Editing a minibinder against a PIN family toxin

The target was the PIN family toxin component of a toxin-antitoxin system from Alphaproteobacteria.

Target sequence: MIVVVDTSVIISAALKRDSPPDLALEAALSPHNQMIISREVRDEYREVLFRPKFDRFAPVARRAQLLDTLVDAAILISVTIDIHECADPKDDKYLALAHAGRADVIVSSDDHLLRLHPWRGIAILNPKNFIARAAITPG

Starting minibinder sequence: MKKLSPEEREERWKELSRRMVEVIGEEGLKTFYEEVAKYPESDRLEIKELALILLERRKAARQ

The two are predicted to dock like this:
């Protein structure tokens, strides 16, 4: 599957090893799946991952390694379209990326995004529902 | 799928907990419980079953 991952899932994975968000992110990075990013989404990952308030929960070096892994593994999609469908406009970038990259799924814990499911044939799943798909598909 | 009785769900939960300790340790299991508590009670057993499958795969891949 081609997968877009919401920044909130990235942060939860970085802070909470072995949690549902962490397992969902690992599944998105597995050889069976292909994660995609845009410049806007990558820049948000970087900005949020390195906020000082997270220093007490996960070392900077581990958060840097996670970002390097994501940038190396994901395919960078050039997004030139505008989408304005979310109640929170900050979330429109995930829809634009998913459409431009022909994603199969967006993984998110944000109820505003989850309520749009399914969106233009794209699934929007929380980490629990995404790992359920990963558990069925042997790695 | 059939729903388990409350007693069957509790026994299954304990079984899954023992297996998870072997994979992520006691401290790892404590942290996992804190995260699962954020989900509705009705989902927690399934989340634990799914997580164990994926955690066992992660452990095997790290070998």
């Amino acid at each position: 599957m081609i997968v877009v991952v919401d920044t909130s899932v990235i942060i939860s994975a970085a802070l909470k090893r072995d949690s549902p968000p962490d397992l969902a992110l690992e599944a998105a990075l597995s050889p069976h799946n292909q994660m995609i990013i845009s410049r806007e989404v990558r820049d948000e990952y970087r900005e949020v991952l390195f906020r000082p308030k997270f220093d007490r929960f996960a070392p900077v070096a581990r958060r840097a390694q996670l970002l390097d892994t994501l940038v190396d593994a994901a395919i960078l999609i050039s997004v030139t379209i505008d989408i304005h469908e979310c109640a929170d406009p900050k979330d429109d970038k995930y829809l634009a990326l998913a459409h431009a990259g022909r994603a199969d799924v967006i993984v998110s814990s944000d109820d505003h995004l989850l309520r749009l499911h399914p969106w233009r044939g794209i699934a929007i799943l929380n980490p629990k529902n995404f790992i359920a798909r990963a558990a069925i598909t042997p790695g | 799928m059939k729903k388990l009785s409350p007693e069957e769900r509790e026994e299954r939960w304990k079984e899954l907990s023992r297996r998870m300790v072997e994979v992520i340790g006691e401290e790892g299991l404590k942290t996992f419980y804190e995260e699962v508590a954020k989900y509705p009670e009705s989902d927690r057993l399934e989340i634990k079953e799914l997580a164990l499958i994926l955690l066992e795969r992660r452990k095997a891949a790290r070998q």

All structures and binding outcomes described here were computed, and none was measured.

Trial 1. L50K was predicted to be detrimental to binding relative to the starting design. L50, in the binder's third helix, had rested against I131 and A132 on a target helix, and with lysine there the binder could not be placed reliably. The likely problem was a charge on a nonpolar patch, where it would shed water without gaining a partner.

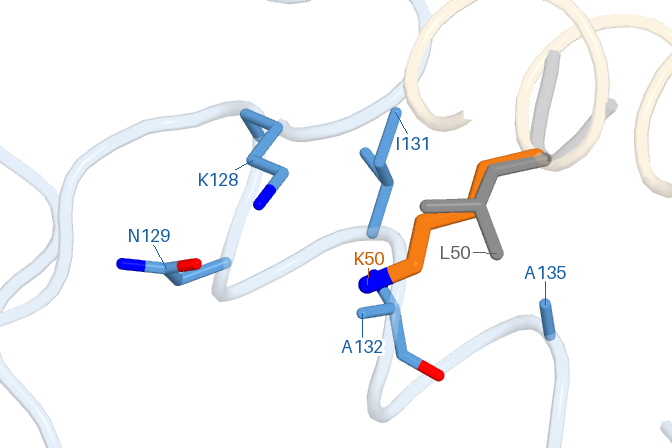
L50K overlaid on the earlier pose near target I131 and A132, with the old side chain gray, the new one orange and target residues blue. Each close-up shows one of several predicted models, with close polar atoms joined by dashes; the text counts only contacts that most of the models share.

Trial 2. R19K+E35I underperformed the starting design in the predictions. Binder R19, in the first helix, had no consistent target contact, whereas E35, in the second, lay against target K16 and S19 and formed a salt bridge with K16. The variant had no dependable binding mode. Losing the glutamate was the more obvious suspect, but the two edits were not separated.

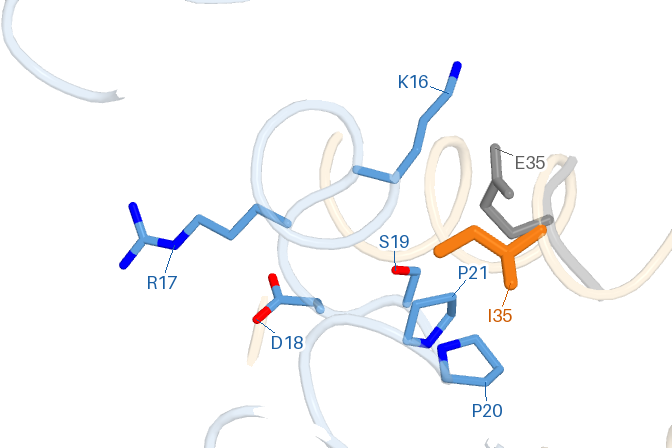
E35I overlaid on the earlier pose near target K16 and S19.

Trial 3. The A51L+L55F variant was predicted to bind worse than the starting design. In the binder's third helix, A51 had only grazed target L23, while L55 sat against target D18 and L23. Both edits added bulk beside the same target leucine, so crowding could explain why no convincing complex emerged.

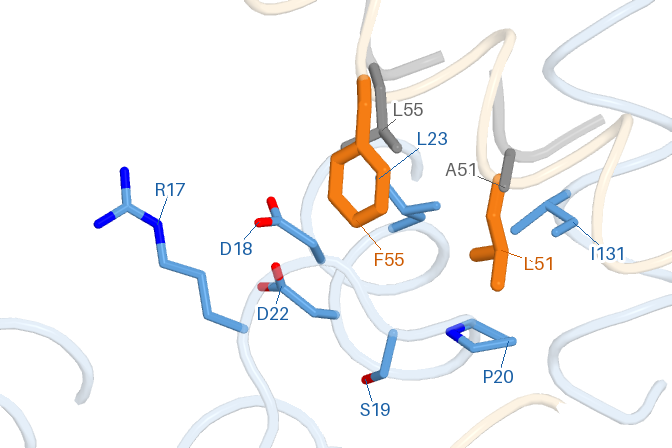
A51L+L55F overlaid on the earlier pose near target D18, P20 and L23.

Trial 4. With F32Y, the modelled complex was likely looser than with the starting design. F32, in the binder's second helix, had made glancing contact with target D18 and P20, and the variant's placement was uncertain. Tyrosine adds only a hydroxyl, which perhaps found neither room nor a hydrogen-bond partner.

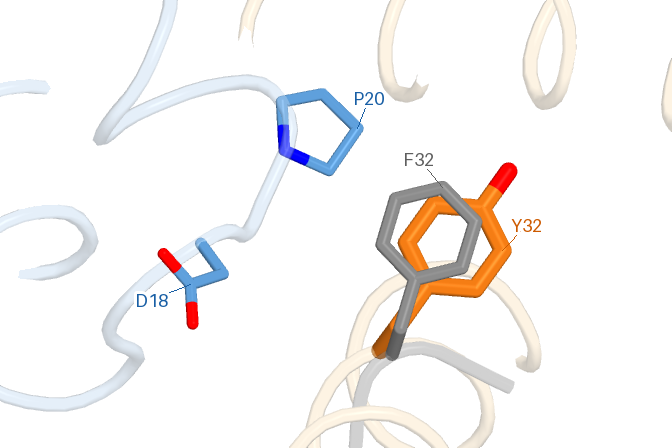
F32Y overlaid on the earlier pose near target D18 and P20.

Trial 5. A51S was predicted to enhance affinity over the starting design. Where alanine had brushed target L23, serine lightly touched target P20, L23 and I131. Elsewhere, binder E34 took over the salt bridge to target K16, while binder E35 left that lysine and gained contact with target P20 and P21. A small side chain may have let the helices settle differently, although such light contacts did not establish the cause. A51S was carried forward.

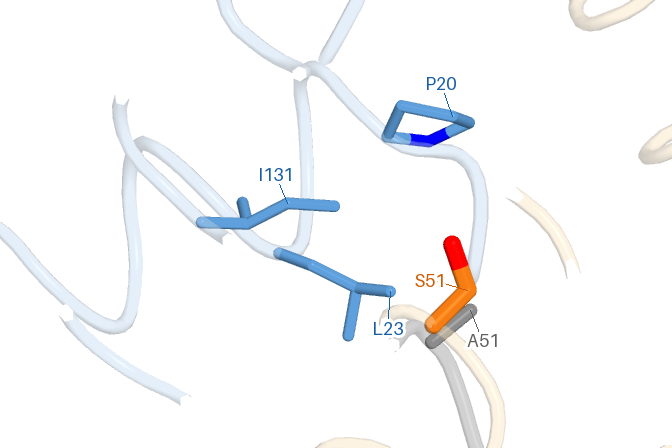
A51S beside target P20, L23 and I131.

Trial 6. D43E+I47L was predicted to be strongly beneficial relative to the best design so far. Both sites lay in the binder's third helix. E43 kept the aspartate's salt bridge to target K128 and also packed against that lysine, while L47 kept the isoleucine's contact with K128 and reached target P20 as well. Binder E35 regained its packing and salt bridge with target K16, although binder K38 came near that same positive charge. Glutamate's extra reach and leucine's different branching plausibly improved the fit, but neither could be credited alone. Both were kept alongside A51S.

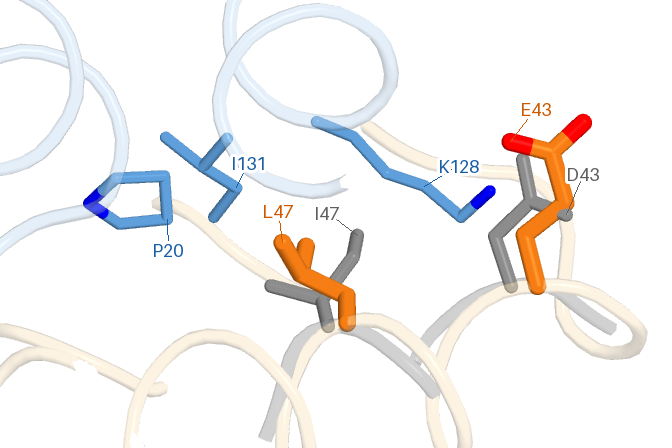
D43E+I47L beside target P20, K128 and I131.

Trial 7. F32L+L50E fell far short of the best design so far in predicted binding. Binder F32 had by now settled against target P20, and binder L50 lay on target A132. The variant could not be positioned with confidence. A smaller side chain beside the proline and a carboxylate on nonpolar surface could each have hurt, the latter echoing L50K.

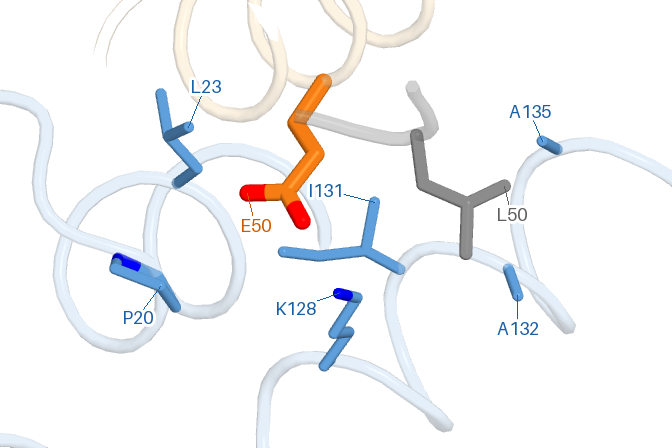
L50E with target K128, I131 and A132.

Trial 8. The E43K variant was predicted to bind far worse than the best design so far. The binder's glutamate had packed and paired with target K128, and reversing its charge left no reliable pose. Presumably an attraction had become a repulsion between two lysines.

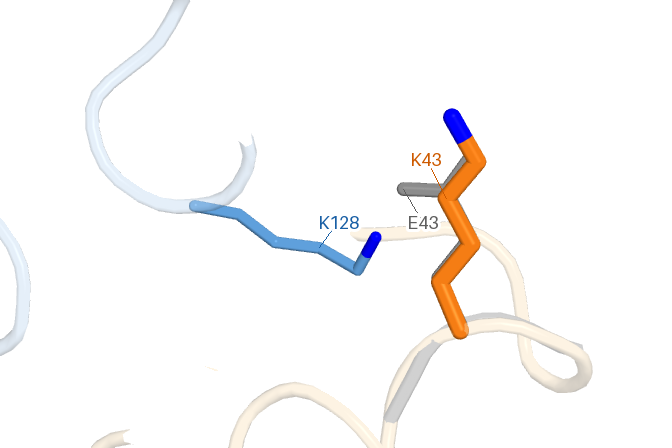
E43K overlaid on the earlier pose near target K128.

Trial 9. With E43D+L54Q, the complex was expected to be looser than with the best design so far. Binder D43 retained both the packing and the salt bridge with target K128. In the binder's third helix, L54 had touched target L23, I131 and A134; glutamine kept only L23 of these, adding hydrogen bonds to its backbone and to target E26. Binder I53 also lost target A135, and binder R57 lost its hydrogen bonds to the target backbone at A134 and A135. The new polar bonds apparently did not repay these losses, though the shorter acid may have contributed too.

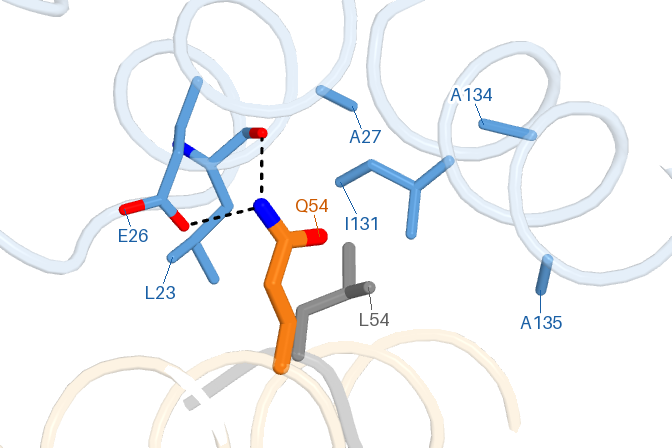
L54Q with target L23, E26, I131 and A134.

Trial 10. E46V+R58Y was predicted to reduce affinity sharply against the best design so far. Both edits removed charges from the binder's third helix, where E46 had paired with target K128 and R58 with target D18, D22 and E26. No trustworthy complex was obtained. Neither valine nor tyrosine can form a salt bridge, so either loss could have been responsible.

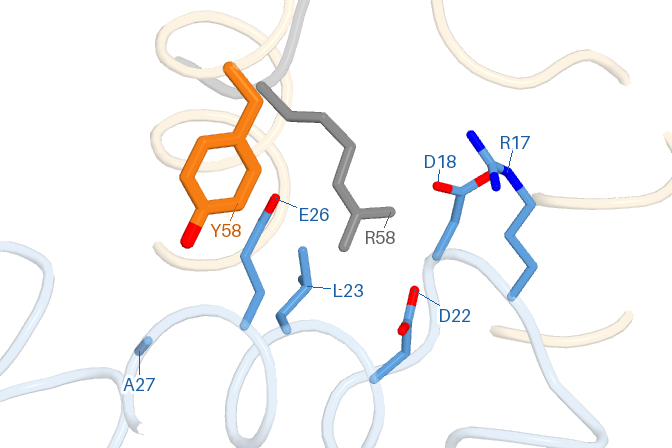
R58Y overlaid on the earlier pose near target D18, D22 and E26.

Trial 11. Y39V+L54V was computed to be highly detrimental relative to the best design so far. Y39, in a binder loop, had lain against target K128 and hydrogen-bonded to its backbone, while binder L54 spanned target L23, I131 and A134. The variant lacked a well-defined pose. Valine has no hydroxyl and may have been too short at either site, despite being hydrophobic.

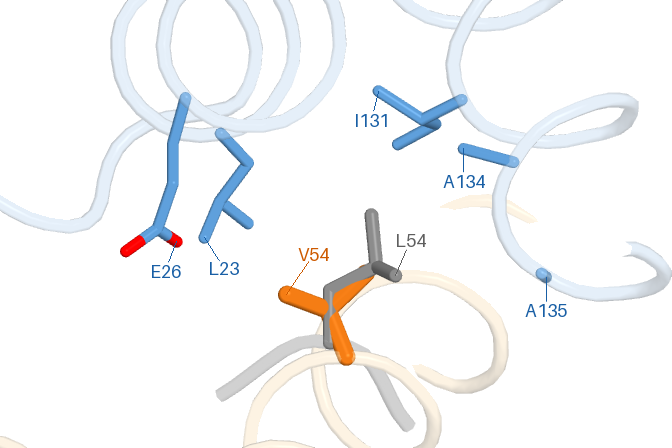
L54V overlaid on the earlier pose near target L23, I131 and A134.

Trial 12. I53E+L55F greatly underperformed the best design so far in the predictions. In the binder's third helix, I53 had covered target A135 and L55 had met target D18 and L23. The new contacts could not be assigned reliably. Glutamate seemed a poor partner for alanine, and L55F had now appeared in two losing pairs, though never alone.

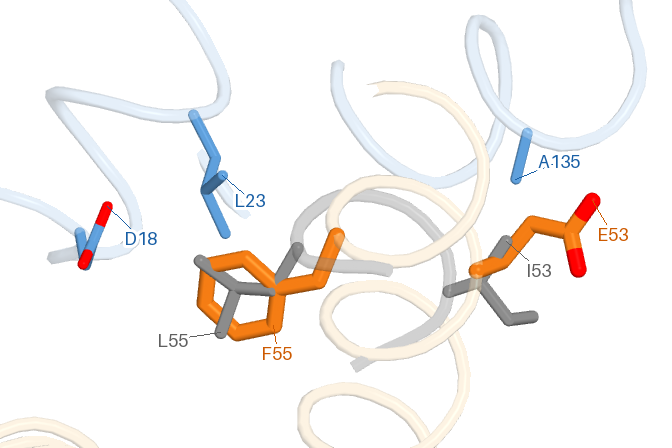
I53E+L55F with target D18, L23 and A135.

Trial 13. The L47E+R58P variant was expected to bind far worse than the best design so far. Binder L47 had sat against target P20 and K128, and binder R58 had engaged target D18, D22 and E26. No credible pose remained. Glutamate gave up nonpolar packing surface, whatever its attraction to the lysine, while proline removed the arginine's charge and probably disturbed the third helix.

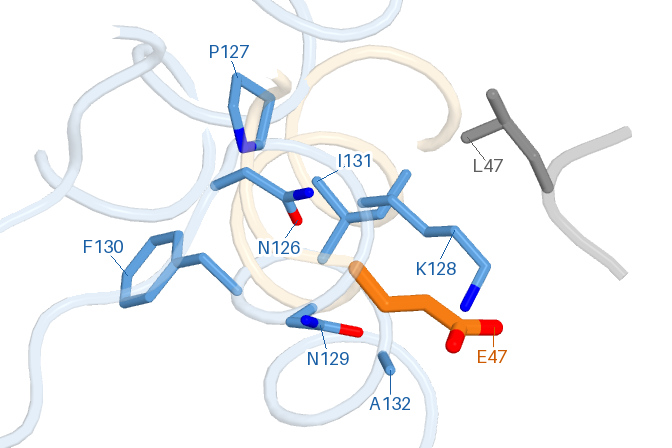
L47E overlaid on the earlier pose near target P127, K128 and I131.

Trial 14. With E34D+E35M, the modelled complex was likely looser than with the best design so far. In the binder's second helix, E34 had only skimmed target K16, and aspartate made no lasting contact. M35 still lay against target K16, S19 and P21, but lacked the glutamate's salt bridge and its contact with target P20. Binder T31 also lost target K16, and binder Y39 lost its hydrogen bond to target K128. As with E35I, this suggested that a nonpolar side chain could not replace the acid, although neither edit was isolated.

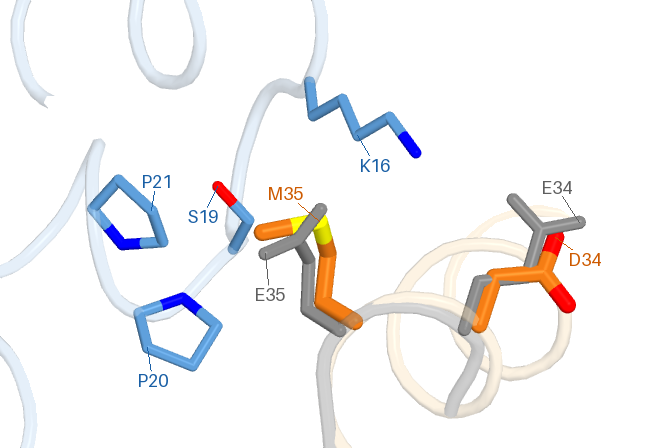
E34D+E35M with target K16, S19, P20 and P21.

Trial 15. M20I+T31A was predicted to raise affinity over the best design so far. Position 20, in the binder's first helix, had no persistent target contact as either residue, and position 31, in the second, touched target K16 before and after. The contacts did not explain the gain. Alanine's preference for helices or altered packing within the binder might have helped. Both edits were carried forward.

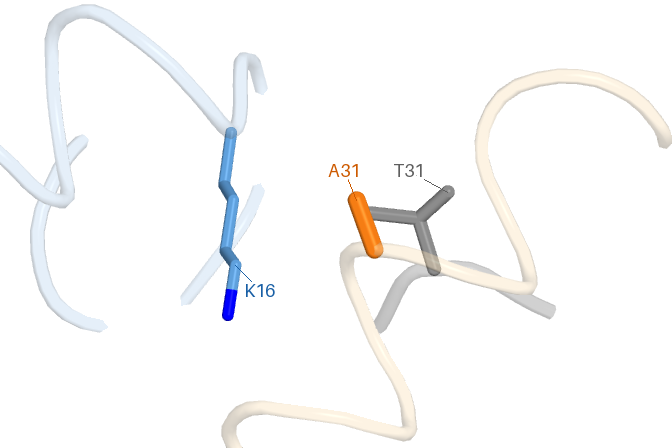
T31A beside target K16.

Trial 16. L54R was predicted to be severely detrimental relative to the best design so far. The binder's leucine had bridged target L23, I131 and A134, and with arginine the binding mode was unresolved. This single edit supported what the glutamine and valine variants had suggested: the patch seemed to need a nonpolar side chain with leucine's reach.

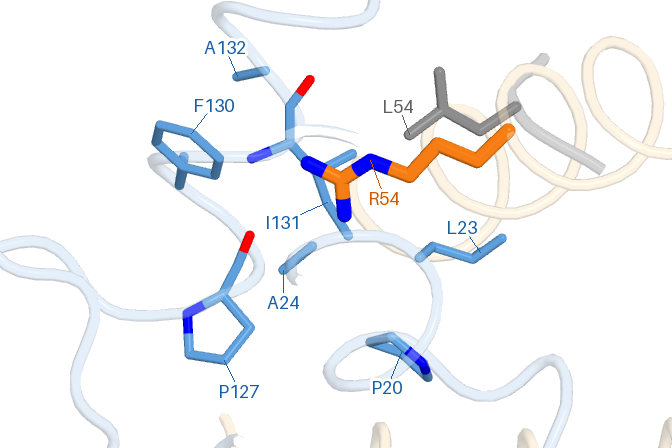
L54R overlaid on the earlier pose near target L23 and I131.

Trial 17. E43G trailed the best design so far by a wide margin in computed binding. Glycine removed the side chain that had packed and formed a salt bridge with target K128, and the binder could no longer be placed securely. Since aspartate had preserved those contacts and lysine had also fared badly, an acid appeared important here. Glycine may additionally have loosened the helix.

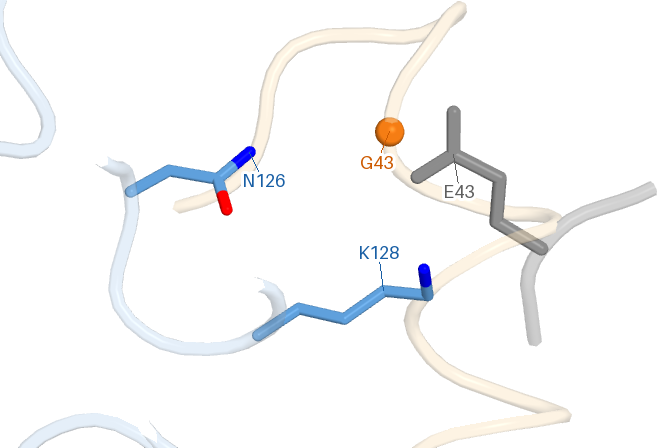
E43G overlaid on the earlier pose near target N126 and K128.

Trial 18. The V21K+L47I variant was predicted to bind far worse than the best design so far. Position 21, in the binder's first helix, made no regular target contact either way, and binder I47 touched target P20 and K128 just as leucine had. Binder E35 lost its contact with target P20, which hardly accounted for so large a drop. Lysine might have upset the binder's own packing, or the return to isoleucine might have undone part of the gain in trial 6.

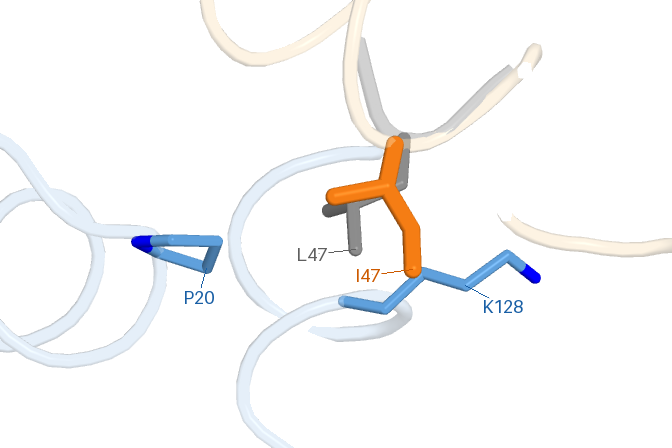
L47I beside target P20 and K128.

Trial 19. Y39A+R58M was expected to lower affinity greatly against the best design so far. Binder Y39 had contacted target N126 and K128, with a hydrogen bond to the latter's backbone, and binder R58 had paired with target D18, D22 and E26. The variant gave no dependable arrangement. Alanine removed the ring and hydroxyl, and methionine offered length without charge, so both could have mattered.

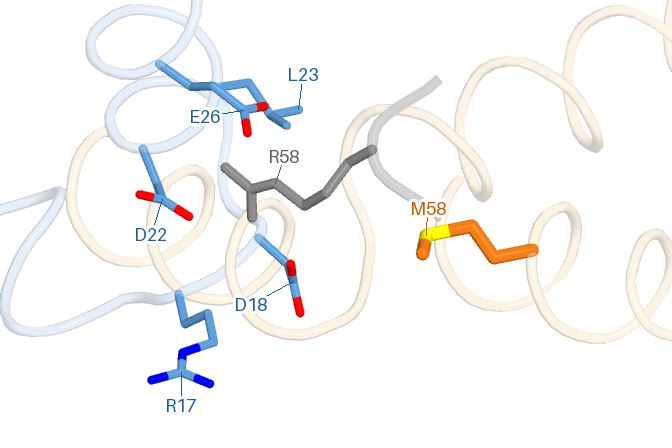
R58M overlaid on the earlier pose near target D18, D22 and E26.

The best design overall came from trial 15 and carried M20I+T31A+D43E+I47L+A51S. It was predicted to bind far better than the starting design, and its interface was modelled with confidence.

Final sequence: MKKLSPEEREERWKELSRRIVEVIGEEGLKAFYEEVAKYPESERLELKELSLILLERRKAARQ

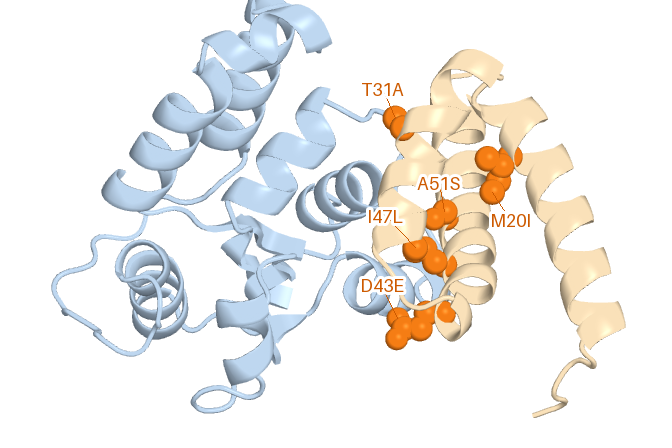
The whole final complex, with the target pale blue, the binder pale orange and the side chains that differ from the start as orange spheres.

Taken together, the predictions favored a binder with a nonpolar center and matched charges around it. Binder F32 and L47 met target P20, while binder L50, I53, L54 and L55 covered target L23 and the helical face formed by I131, A132, A134 and A135. Serine was preferred to alanine at binder position 51. Isoleucine at 20 and alanine at 31 helped as a pair, for reasons the interface did not reveal.

Around that center, the favored design offered acids to the target's lysines: E43 and E46 to K128, and E34 and E35 to K16. Binder R58 answered the target's acidic cluster of D18, D22 and E26. Binder Y39 hydrogen-bonded to the target backbone at K128, and binder R57, which was never edited, did so at A134, A135 and T137.

The clearest things to avoid in the binder, judging from single edits, were a positive charge at 50 or 54, lysine or glycine at 43, and tyrosine at 32. With less certainty, because the edits came in pairs, the predictions also disfavored acids at 47, 50 or 53, extra bulk at 51 or 55, a shorter or polar residue at 54, a small residue at 39, and loss of the charge at 35, 46 or 58.